Mutating a minibinder against a GntR family regulator

The target is a GntR family transcriptional regulator from Actinomycetes.

Target sequence: MEKNVLQREARSPYLRIRDAIIEGTFPPGSALGEQSLAEWCGVSRTPVREALRGLEQDGLVERTARGLIVTNRTPEQILDTYDVRIVLEESVARFAAERHTQIDRIRLESLIRASSDPKPGDQLARRNHRFHRTMWAASHNDALIDVLSRLHMHLTRFPATTLSYERRWEQTQVEHRELVEAVVARDAESAAQLARAHFERARDIRLKLWQQDIP

Starting binder sequence: HRRRGRSGEDEENEELEREAERLLEEVEQKAAIYLRMLAEGNASDEEVQRAFEATLDKYAEYYDTLDAIQ

Predicted starting complex, target first:
Amino acid sequence: MEKNVLQREARSPYLRIRDAIIEGTFPPGSALGEQSLAEWCGVSRTPVREALRGLEQDGLVERTARGLIVTNRTPEQILDTYDVRIVLEESVARFAAERHTQIDRIRLESLIRASSDPKPGDQLARRNHRFHRTMWAASHNDALIDVLSRLHMHLTRFPATTLSYERRWEQTQVEHRELVEAVVARDAESAAQLARAHFERARDIRLKLWQQDIP
Amino acid sequence: HRRRGRSGEDEENEELEREAERLLEEVEQKAAIYLRMLAEGNASDEEVQRAFEATLDKYAEYYDTLDAIQ
């Protein structure tokens, strides 16, 4: 039952358009027309209109004088969002150290053991997000998970270039391993500090990339 | 984002998704065995560790399969 519902939603106009925005197929600032999206999705305009309304409520689409566009946040707005995420991720790591179950431990350690070498770009970003989403779940705090899921929608596209910057992916793998070790040891203070430093580095690299005009 | 022809990539992704589903079922079965060993306390330390490692290895295979999806 639940699997079928999730798979149907994975193919809905809302999910298809959302994923296209997240993946960069529809880049920030680009126009979103109901008719062209209906043709692209292979459906009538009504479900597309409903999907766009949902995306607008999520902040991924905004209304302008020209019509609907993919939301285009300023670098300052994105850095502000990172600041909030850092505080929340620090709390997630602390709660994960305190509350993780044996299944959470297995999931986290398996992500560290997984041997695949993701391609730069989207695969690397998806692997990174999978790790952090697993850490969120290990916190066993539904309010934190909900807020972080909503913040993530606005930050989704940046890890692809951030993680490709210099040796950041290798550094990130070390940082993830250290974080998991602290969480498994139930060292809430170390887990919180490691999470904070990890995301501060991501924010700093994001700023450096903008200074180099790399989106 | 550039990629290979759509129908070929879609078929590969569908196969990987089916494989991931099979792997997840195996993971759940192994995890249940491991958790039961912990709850009952009757298994030796070596048996518990072997069950833990088997569960961990299967989960890692699952994540490797997910990583391959384009």
């Amino acid at each position: 039952m639940e699997k079928n519902v999730l798979q149907r939603e994975a193919r809905s106009p809302y999910l298809r358009i959302r994923d296209a925005i997240i993946e960069g197929t529809f880049p920030p600032g680009s126009a979103l027309g109901e008719q062209s999206l209906a043709e692209w999705c292979g459906v009538s305009r009504t479900p597309v209109r409903e999907a766009l309304r949902g995306l607008e409520q999520d902040g991924l689409v905004e209304r302008t004088a020209r019509g609907l566009i993919v939301t285009n946040r300023t670098p300052e707005q994105i850095l502000d969002t990172y600041d909030v995420r850092i505080v929340l991720e620090e709390s997630v790591a602390r709660f994960a150290a305190e509350r993780h179950t044996q299944i959470d431990r297995i999931r986290l350690e398996s992500l560290i053991r997984a041997s695949s070498d993701p391609k730069p770009g989207d695969q690397l970003a998806r692997r990174n997000h999978r790790f952090h989403r697993t850490m969120w779940a290990a916190s066993h705090n539904d309010a934190l998970i909900d807020v972080l899921s909503r913040l993530h929608m606005h930050l989704t596209r940046f890890p692809a270039t951030t993680l490709s910057y210099e040796r950041r992916w290798e550094q990130t793998q070390v940082e993830h391993r250290e974080l998991v070790e602290a969480v498994v040891a139930r060292d809430a203070e170390s887990a919180a500090q490691l999470a904070r430093a990890h995301f501060e580095r991501a924010r700093d690299i994001r700023l450096k990339l903008w200074q180099q005009d790399i989106p | 984002h550039r990629r290979r022809g759509r129908s070929g990539e879609d078929e590969e992704n569908e196969e990987l998704e089916r494989e991931a589903e099979r792997l997840l079922e195996e993971v759940e079965q192994k995890a249940a065995i491991y958790l039961r060993m912990l709850a009952e306390g009757n298994a030796s330390d070596e048996e518990v560790q072997r069950a833990f490692e088997a569960t961990l290895d299967k989960y890692a295979e699952y994540y490797d399969t997910l990583d391959a999806i384009q």

All structures and binding outcomes here come from computation, and none has been measured.

What does E14F/E21W/D67E do to the starting binder? Result: It is predicted to impair binding severely. In the binder's first helix, position 14 makes no lasting target contact as either residue, while Trp21 reaches the target's Met1. In the second helix, Asp67 forms salt bridges with the target's Arg127 and Arg130 and a hydrogen bond to Ser116. The longer Glu67 retains only the Arg130 bridge among these bonds, which may contribute, though the three mutations cannot be separated.

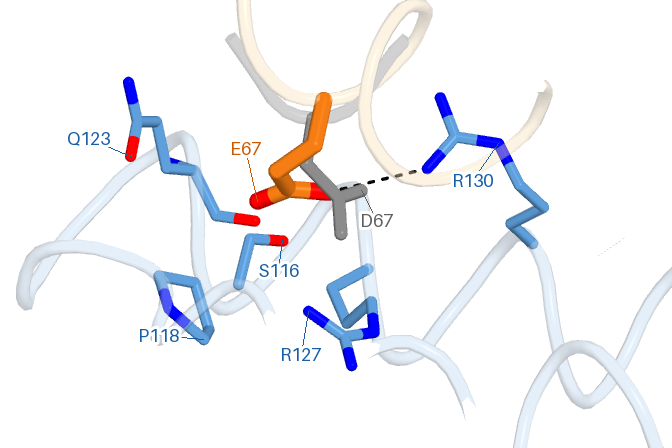
D67E near the target's Ser116, Arg127 and Arg130, with the old side chain gray, the new one orange and target residues blue. Each close-up shows one of several predicted models, with close polar atoms joined by dashes; some don't hold up in repeat predictions, and the text doesn't count them.

How does Y63R fare? Result: This mutant comes out far behind in the prediction. The parent's Tyr63, in the second helix, rests against the target's Ser110, Leu111 and Arg130. With arginine there, the binder adopts a different pose, and Arg63 pairs with the target's Glu189, close to the like-charged Arg94. The original site probably suits an aromatic ring better than another positive charge.

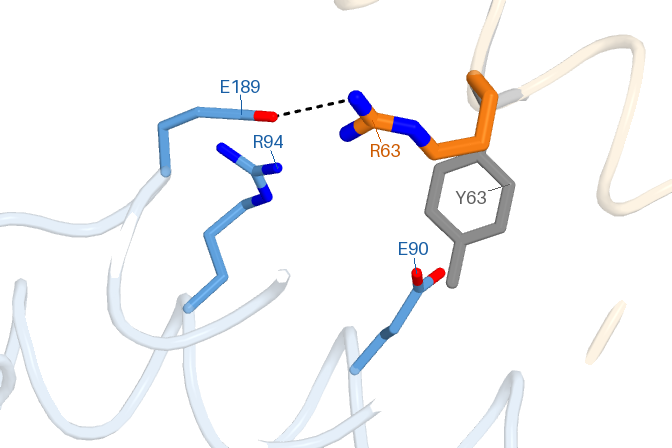
Y63R with the target's Glu90, Arg94 and Glu189, the parent overlaid on the mutant's pose.

What happens with Y34W? Result: Predicted binding is essentially unchanged, and the parent is kept. Tyr34, in the first helix, hydrogen-bonds to the target's Gln102 and lies against Ile106. Tryptophan contacts both without that bond, and the binder's Asp64 and Asp67 lose hydrogen bonds to the target's Ser115 and Ser116, respectively. Ring packing may matter more here than the hydroxyl.

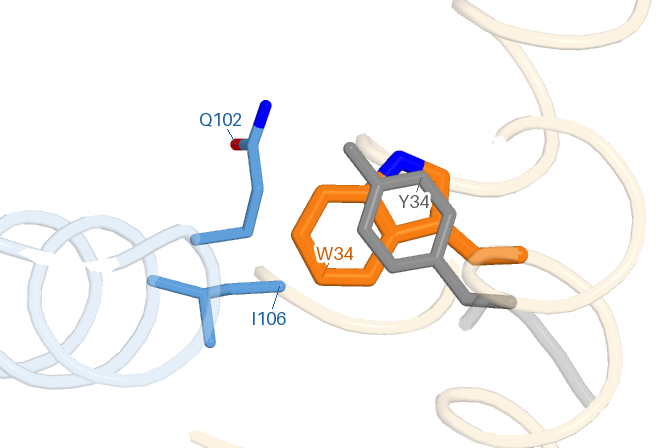
Y34W beside the target's Gln102 and Ile106.

And A31L/T55I/I69R? Result: A large loss of binding is predicted. Leu31 in the first helix only grazes the target, as alanine did, and Ile55 in the second keeps threonine's contact with the target's Ile106. In the binder's tail, position 69 loses its backbone hydrogen bond to the target's Arg126. The pose shifts, and the binder's Tyr34, Leu35 and Leu38 lose their packing against Ile106, Ile103 and Gln102, suggesting a poorly seated first helix.

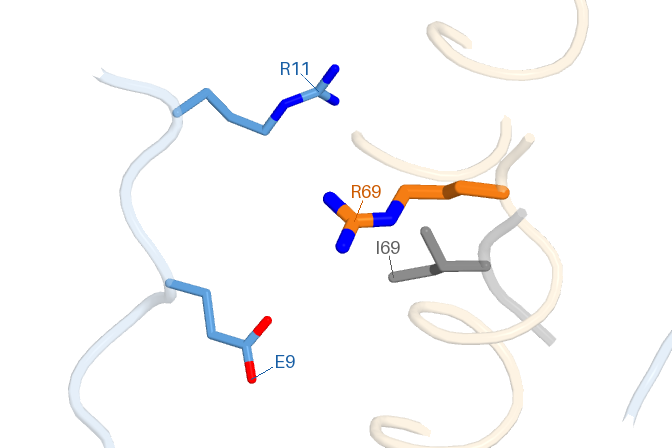
I69R with the target's Glu9 and Arg11.

What is the effect of F52Y/D64Q/Q70P? Result: The mutant is predicted to improve binding and becomes the parent. In the second helix, Tyr52 preserves phenylalanine's packing against the target's Arg105 and Ile106 and adds hydrogen bonds to Arg105 and Glu109. Farther along, Gln64 still touches the target's Ala114 but gives up aspartate's hydrogen bonds to Ser115 and Ser116, and the binder's Asp67 also lets go of Ser116. Terminal Pro70 just brushes the target's Arg126. The new hydroxyl is a plausible source of the gain, but it is not tested alone.

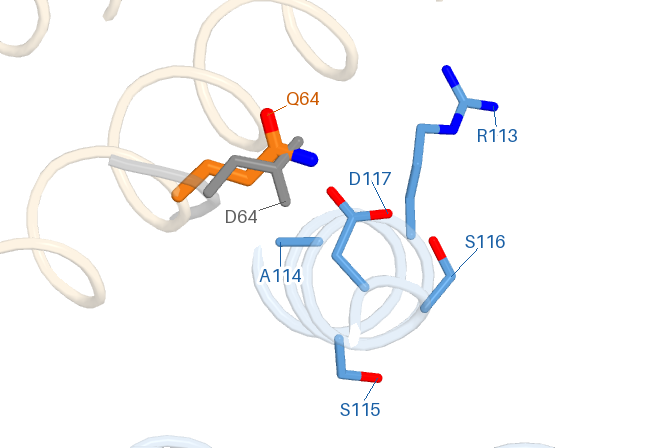
D64Q alongside the target's Ala114, Ser115 and Ser116.

How does L38F/Y62L/D67N compare with this parent? Result: It falls far behind in the prediction, with no reliable placement on the target. In the parent, Leu38 meets the target's Gln102, and Tyr62 has no stable contact. Asparagine at 67 removes the charge that pairs with the target's Arg127 and Arg130, a likely cost, although the other mutations may share responsibility.

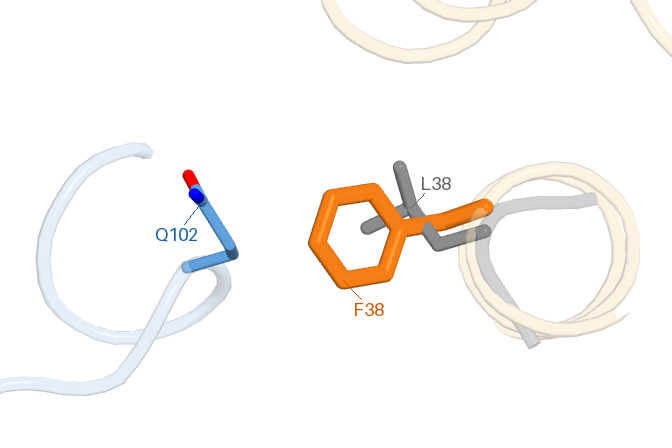
L38F near the target's Gln102, the mutant overlaid on the parent's pose.

What does Y59F do? Result: It is predicted to impair binding. Both rings, midway along the second helix, lie against the target's Ile106, Arg107 and Ser110, but only tyrosine hydrogen-bonds to Arg107. With the packing preserved, that bond appears to be what is missed.

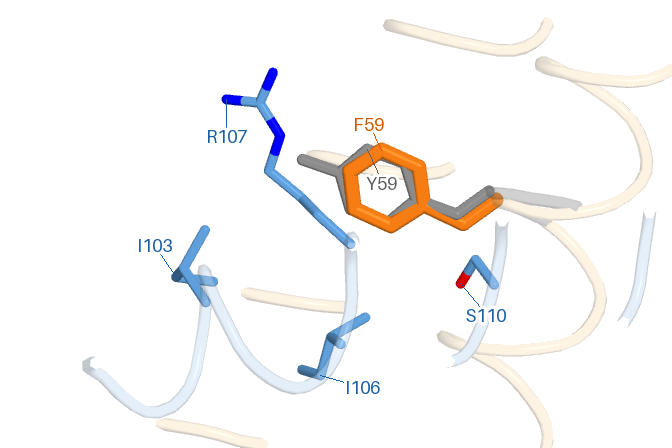
Y59F among the target's Ile106, Arg107 and Ser110.

What about the same exchange at another position, Y62F? Result: The mutant comes out behind in the prediction. Tyr62, in the second helix, has no persistent target contact, whereas Phe62 touches the target's Glu2 and Leu6, and the binder's Glu21 also reaches Leu6. These added contacts do not explain the loss.

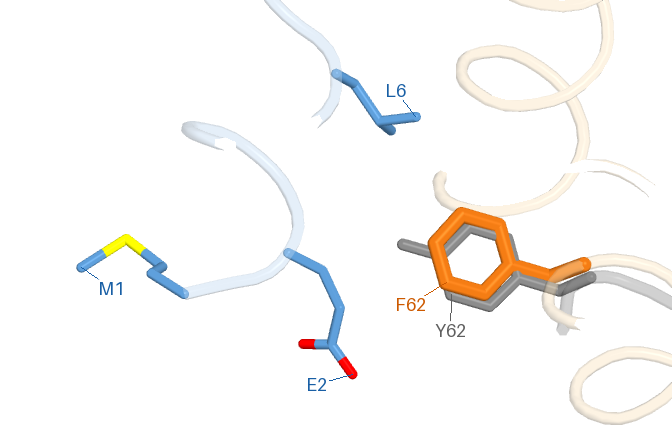
Y62F with the target's Met1, Glu2 and Leu6.

How does D67T perform? Result: Predicted binding is greatly impaired, and the mutant's position on the target is uncertain. The parent's Asp67 bridges to the target's Arg127 and Arg130 and makes a backbone hydrogen bond to Gln123. Neutral threonine cannot form salt bridges, so this single mutation suggests that the charge pairing anchors the end of the second helix.

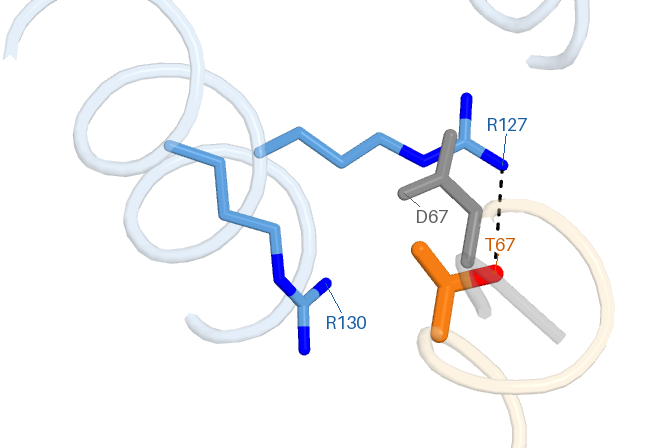
D67T near the target's Arg127 and Arg130.

What follows from L66Y? Result: The prediction puts it behind the parent. Leu66, late in the second helix, sits against the target's Arg130, while tyrosine only skims Arg126 and Arg130. The larger, rigid ring seems to fit this spot less closely.

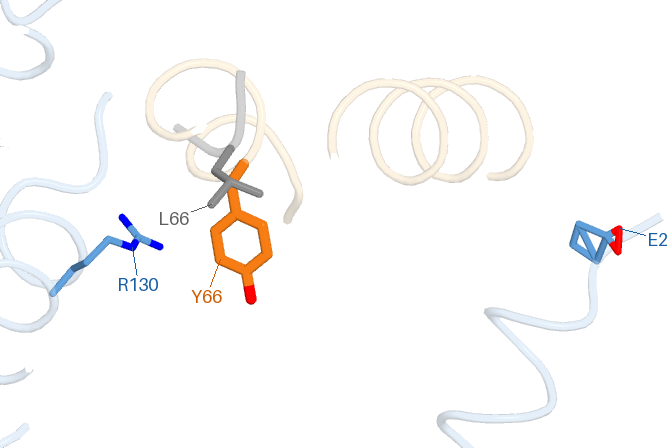
L66Y with the target's Glu2 and Arg130.

Where does Y34Q/E53M/P70G land? Result: It comes out well behind in the prediction, by a large margin. Gln34 has only glancing contact with the target's Ile106, where tyrosine packed. Met53, in the second helix, forfeits glutamate's salt bridge to the target's Arg113, and Gly70 loses proline's faint contact. The binder's Leu35, Leu38 and Leu56 also lose packing, so both helices appear to loosen, with no single mutation identifiable as the cause.

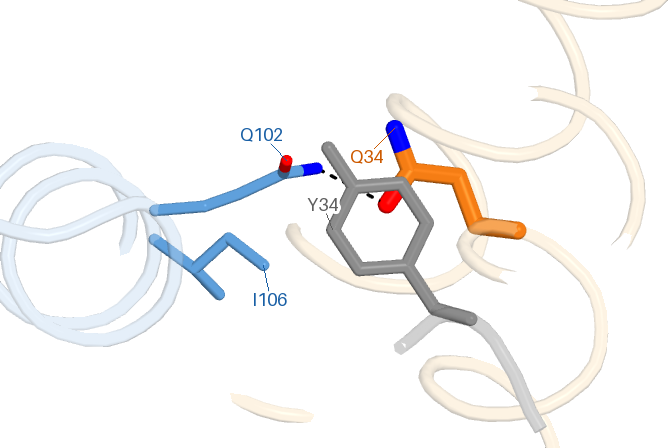
Y34Q beside the target's Gln102 and Ile106.

What does D57Y/Y63I/D67Q bring? Result: It is predicted to impair binding heavily, and no dependable pose emerges. The second helix gives up Asp57, which pairs with the target's Arg113, along with the ring at 63 and the charge at 67. Any of these losses could matter against such an arginine-rich surface.

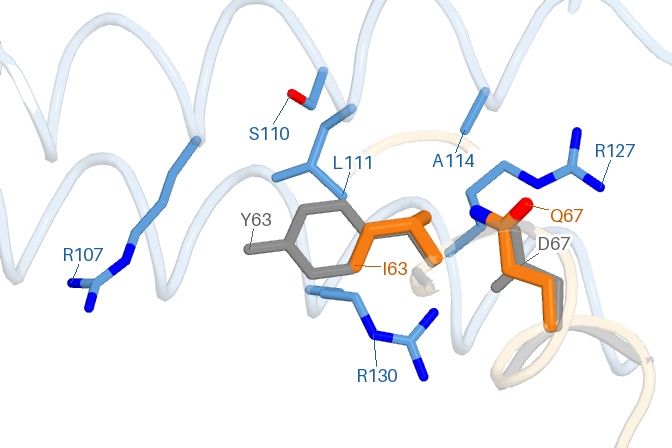
D67Q and Y63I near the target's Ser110, Leu111, Arg127 and Arg130, the mutant overlaid on the parent's pose.

What happens with Y59E? Result: Binding is predicted to weaken. Glu59 still touches the target's Arg107 and Ser110, but loses tyrosine's Ile106 contact and its hydrogen bond to Arg107, and forms no salt bridge. Together with Y59F, this suggests a need for tyrosine's hydroxyl, held in place by the ring.

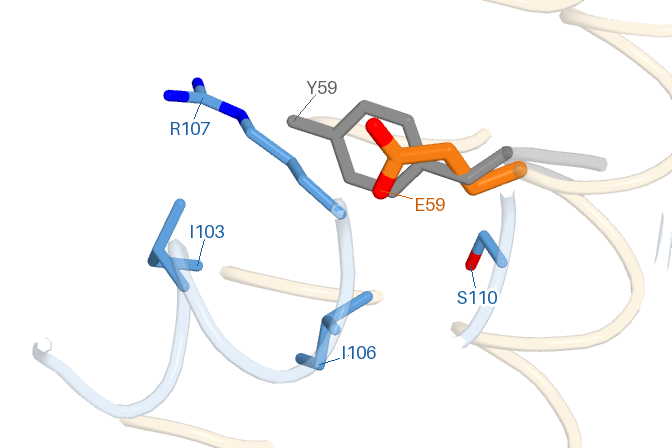
Y59E among the target's Ile106, Arg107 and Ser110.

How does Y63E compare? Result: This mutant trails far behind in the prediction. Glu63 gains a salt bridge and a backbone hydrogen bond with the target's Arg130 and still touches Leu111, but loses tyrosine's packing against Ser110 and Arg130. Since arginine also fares badly here, neither charge seems able to replace a broad ring.

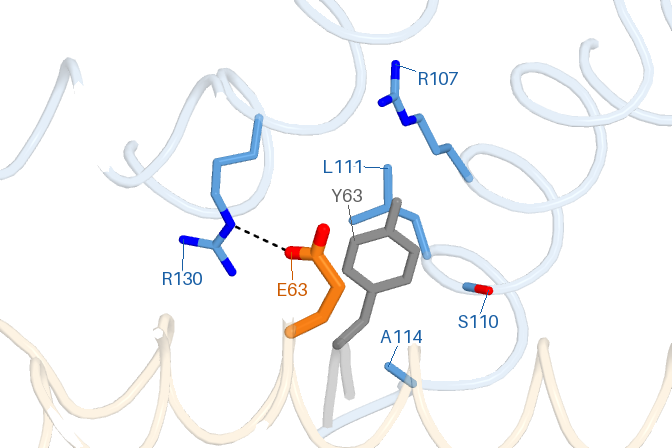
Y63E with the target's Ser110, Leu111 and Arg130.

What is the outcome of E21R/Y52L/A60Y? Result: A steep drop in binding is predicted, and the pose is unresolved. The parent's Glu21 hardly meets the target. Leu52 cannot supply tyrosine's hydrogen bonds to the target's Arg105 and Glu109, and Tyr60 may crowd the place where alanine fits against Ser110 and Arg113. Their separate effects are unknown.

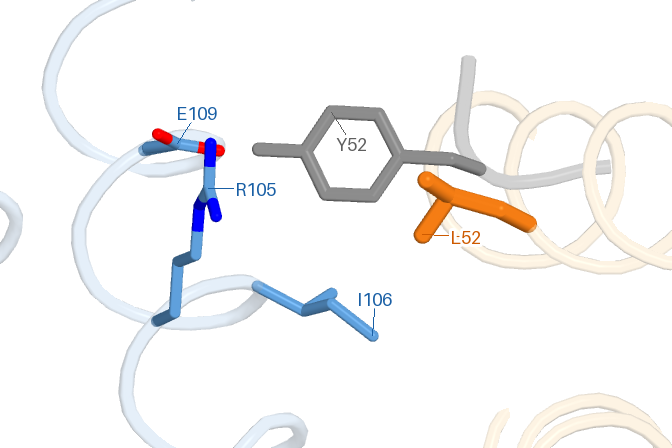
Y52L near the target's Arg105, Ile106 and Glu109.

What does I69R do on its own? Result: It is predicted to impair binding. The tail keeps its backbone hydrogen bond to the target's Arg126, but the new positive charge lies close to the target's Arg130. Repulsion is a reasonable explanation.

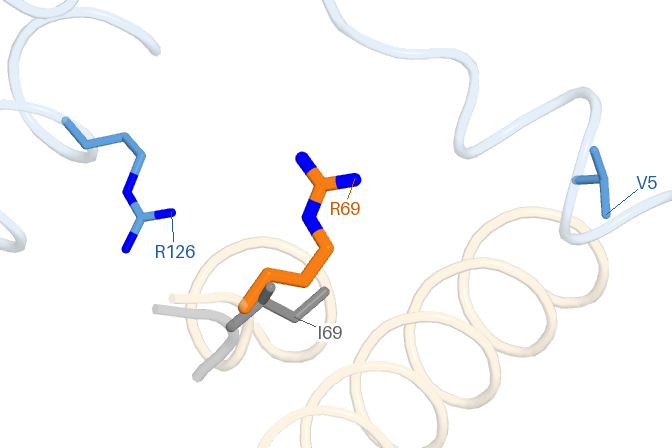
I69R with the target's Val5 and Arg126.

How does Y63W fare? Result: The mutant comes out ahead in the prediction and is carried forward. Trp63 retains tyrosine's contacts with the target's Ser110, Leu111 and Arg130, extends to Ala114 and hydrogen-bonds to Ser110. The binder's Tyr52 also gains packing against the target's Glu109. The larger ring probably covers this patch more fully while offering a hydrogen-bond donor.

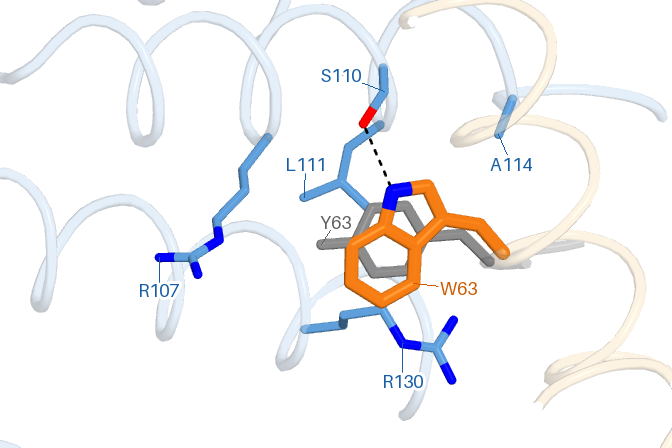
Y63W among the target's Ser110, Leu111, Ala114 and Arg130.

The best design carries F52Y/Y63W/D64Q/Q70P. It comes out far ahead of the starting binder in the prediction, with a confidently modelled interface.

Final binder sequence: HRRRGRSGEDEENEELEREAERLLEEVEQKAAIYLRMLAEGNASDEEVQRAYEATLDKYAEYWQTLDAIP

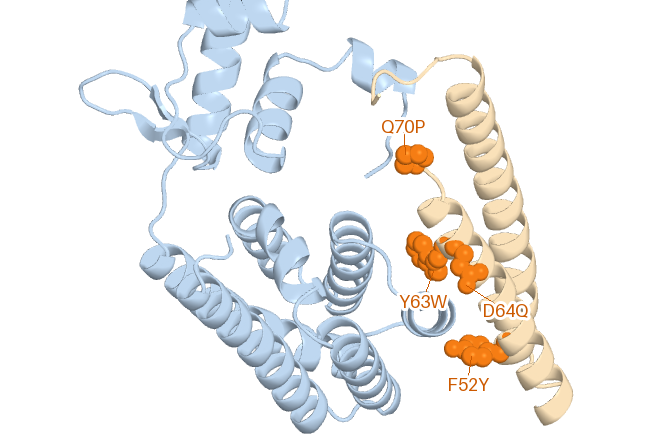
The final complex, with the target pale blue, the binder pale orange and the side chains that differ from the start as orange spheres.

For this target, the predictions favor aromatic side chains that both pack and hydrogen-bond along the binder's second helix: tryptophan at 63 against the target's Ser110 and Leu111, tyrosine at 59 against Arg107, and probably tyrosine at 52 against Arg105 and Glu109. They also favor aspartate at 67, facing the target's Arg127 and Arg130. The binder's Glu53 and Asp57 pair with the target's Arg113, while Leu35, Leu38, Thr55, Leu56 and the small Ala60 add packing, though none of these is tested alone. Position 34 accepts tyrosine or tryptophan.

The predictions argue against either charge at binder position 63, arginine at 69, tyrosine at 66, and replacing Tyr59, Tyr62 or Asp67. Although the target's site is rich in arginine, adding an acidic side chain at the cost of a well-seated ring is not expected to help.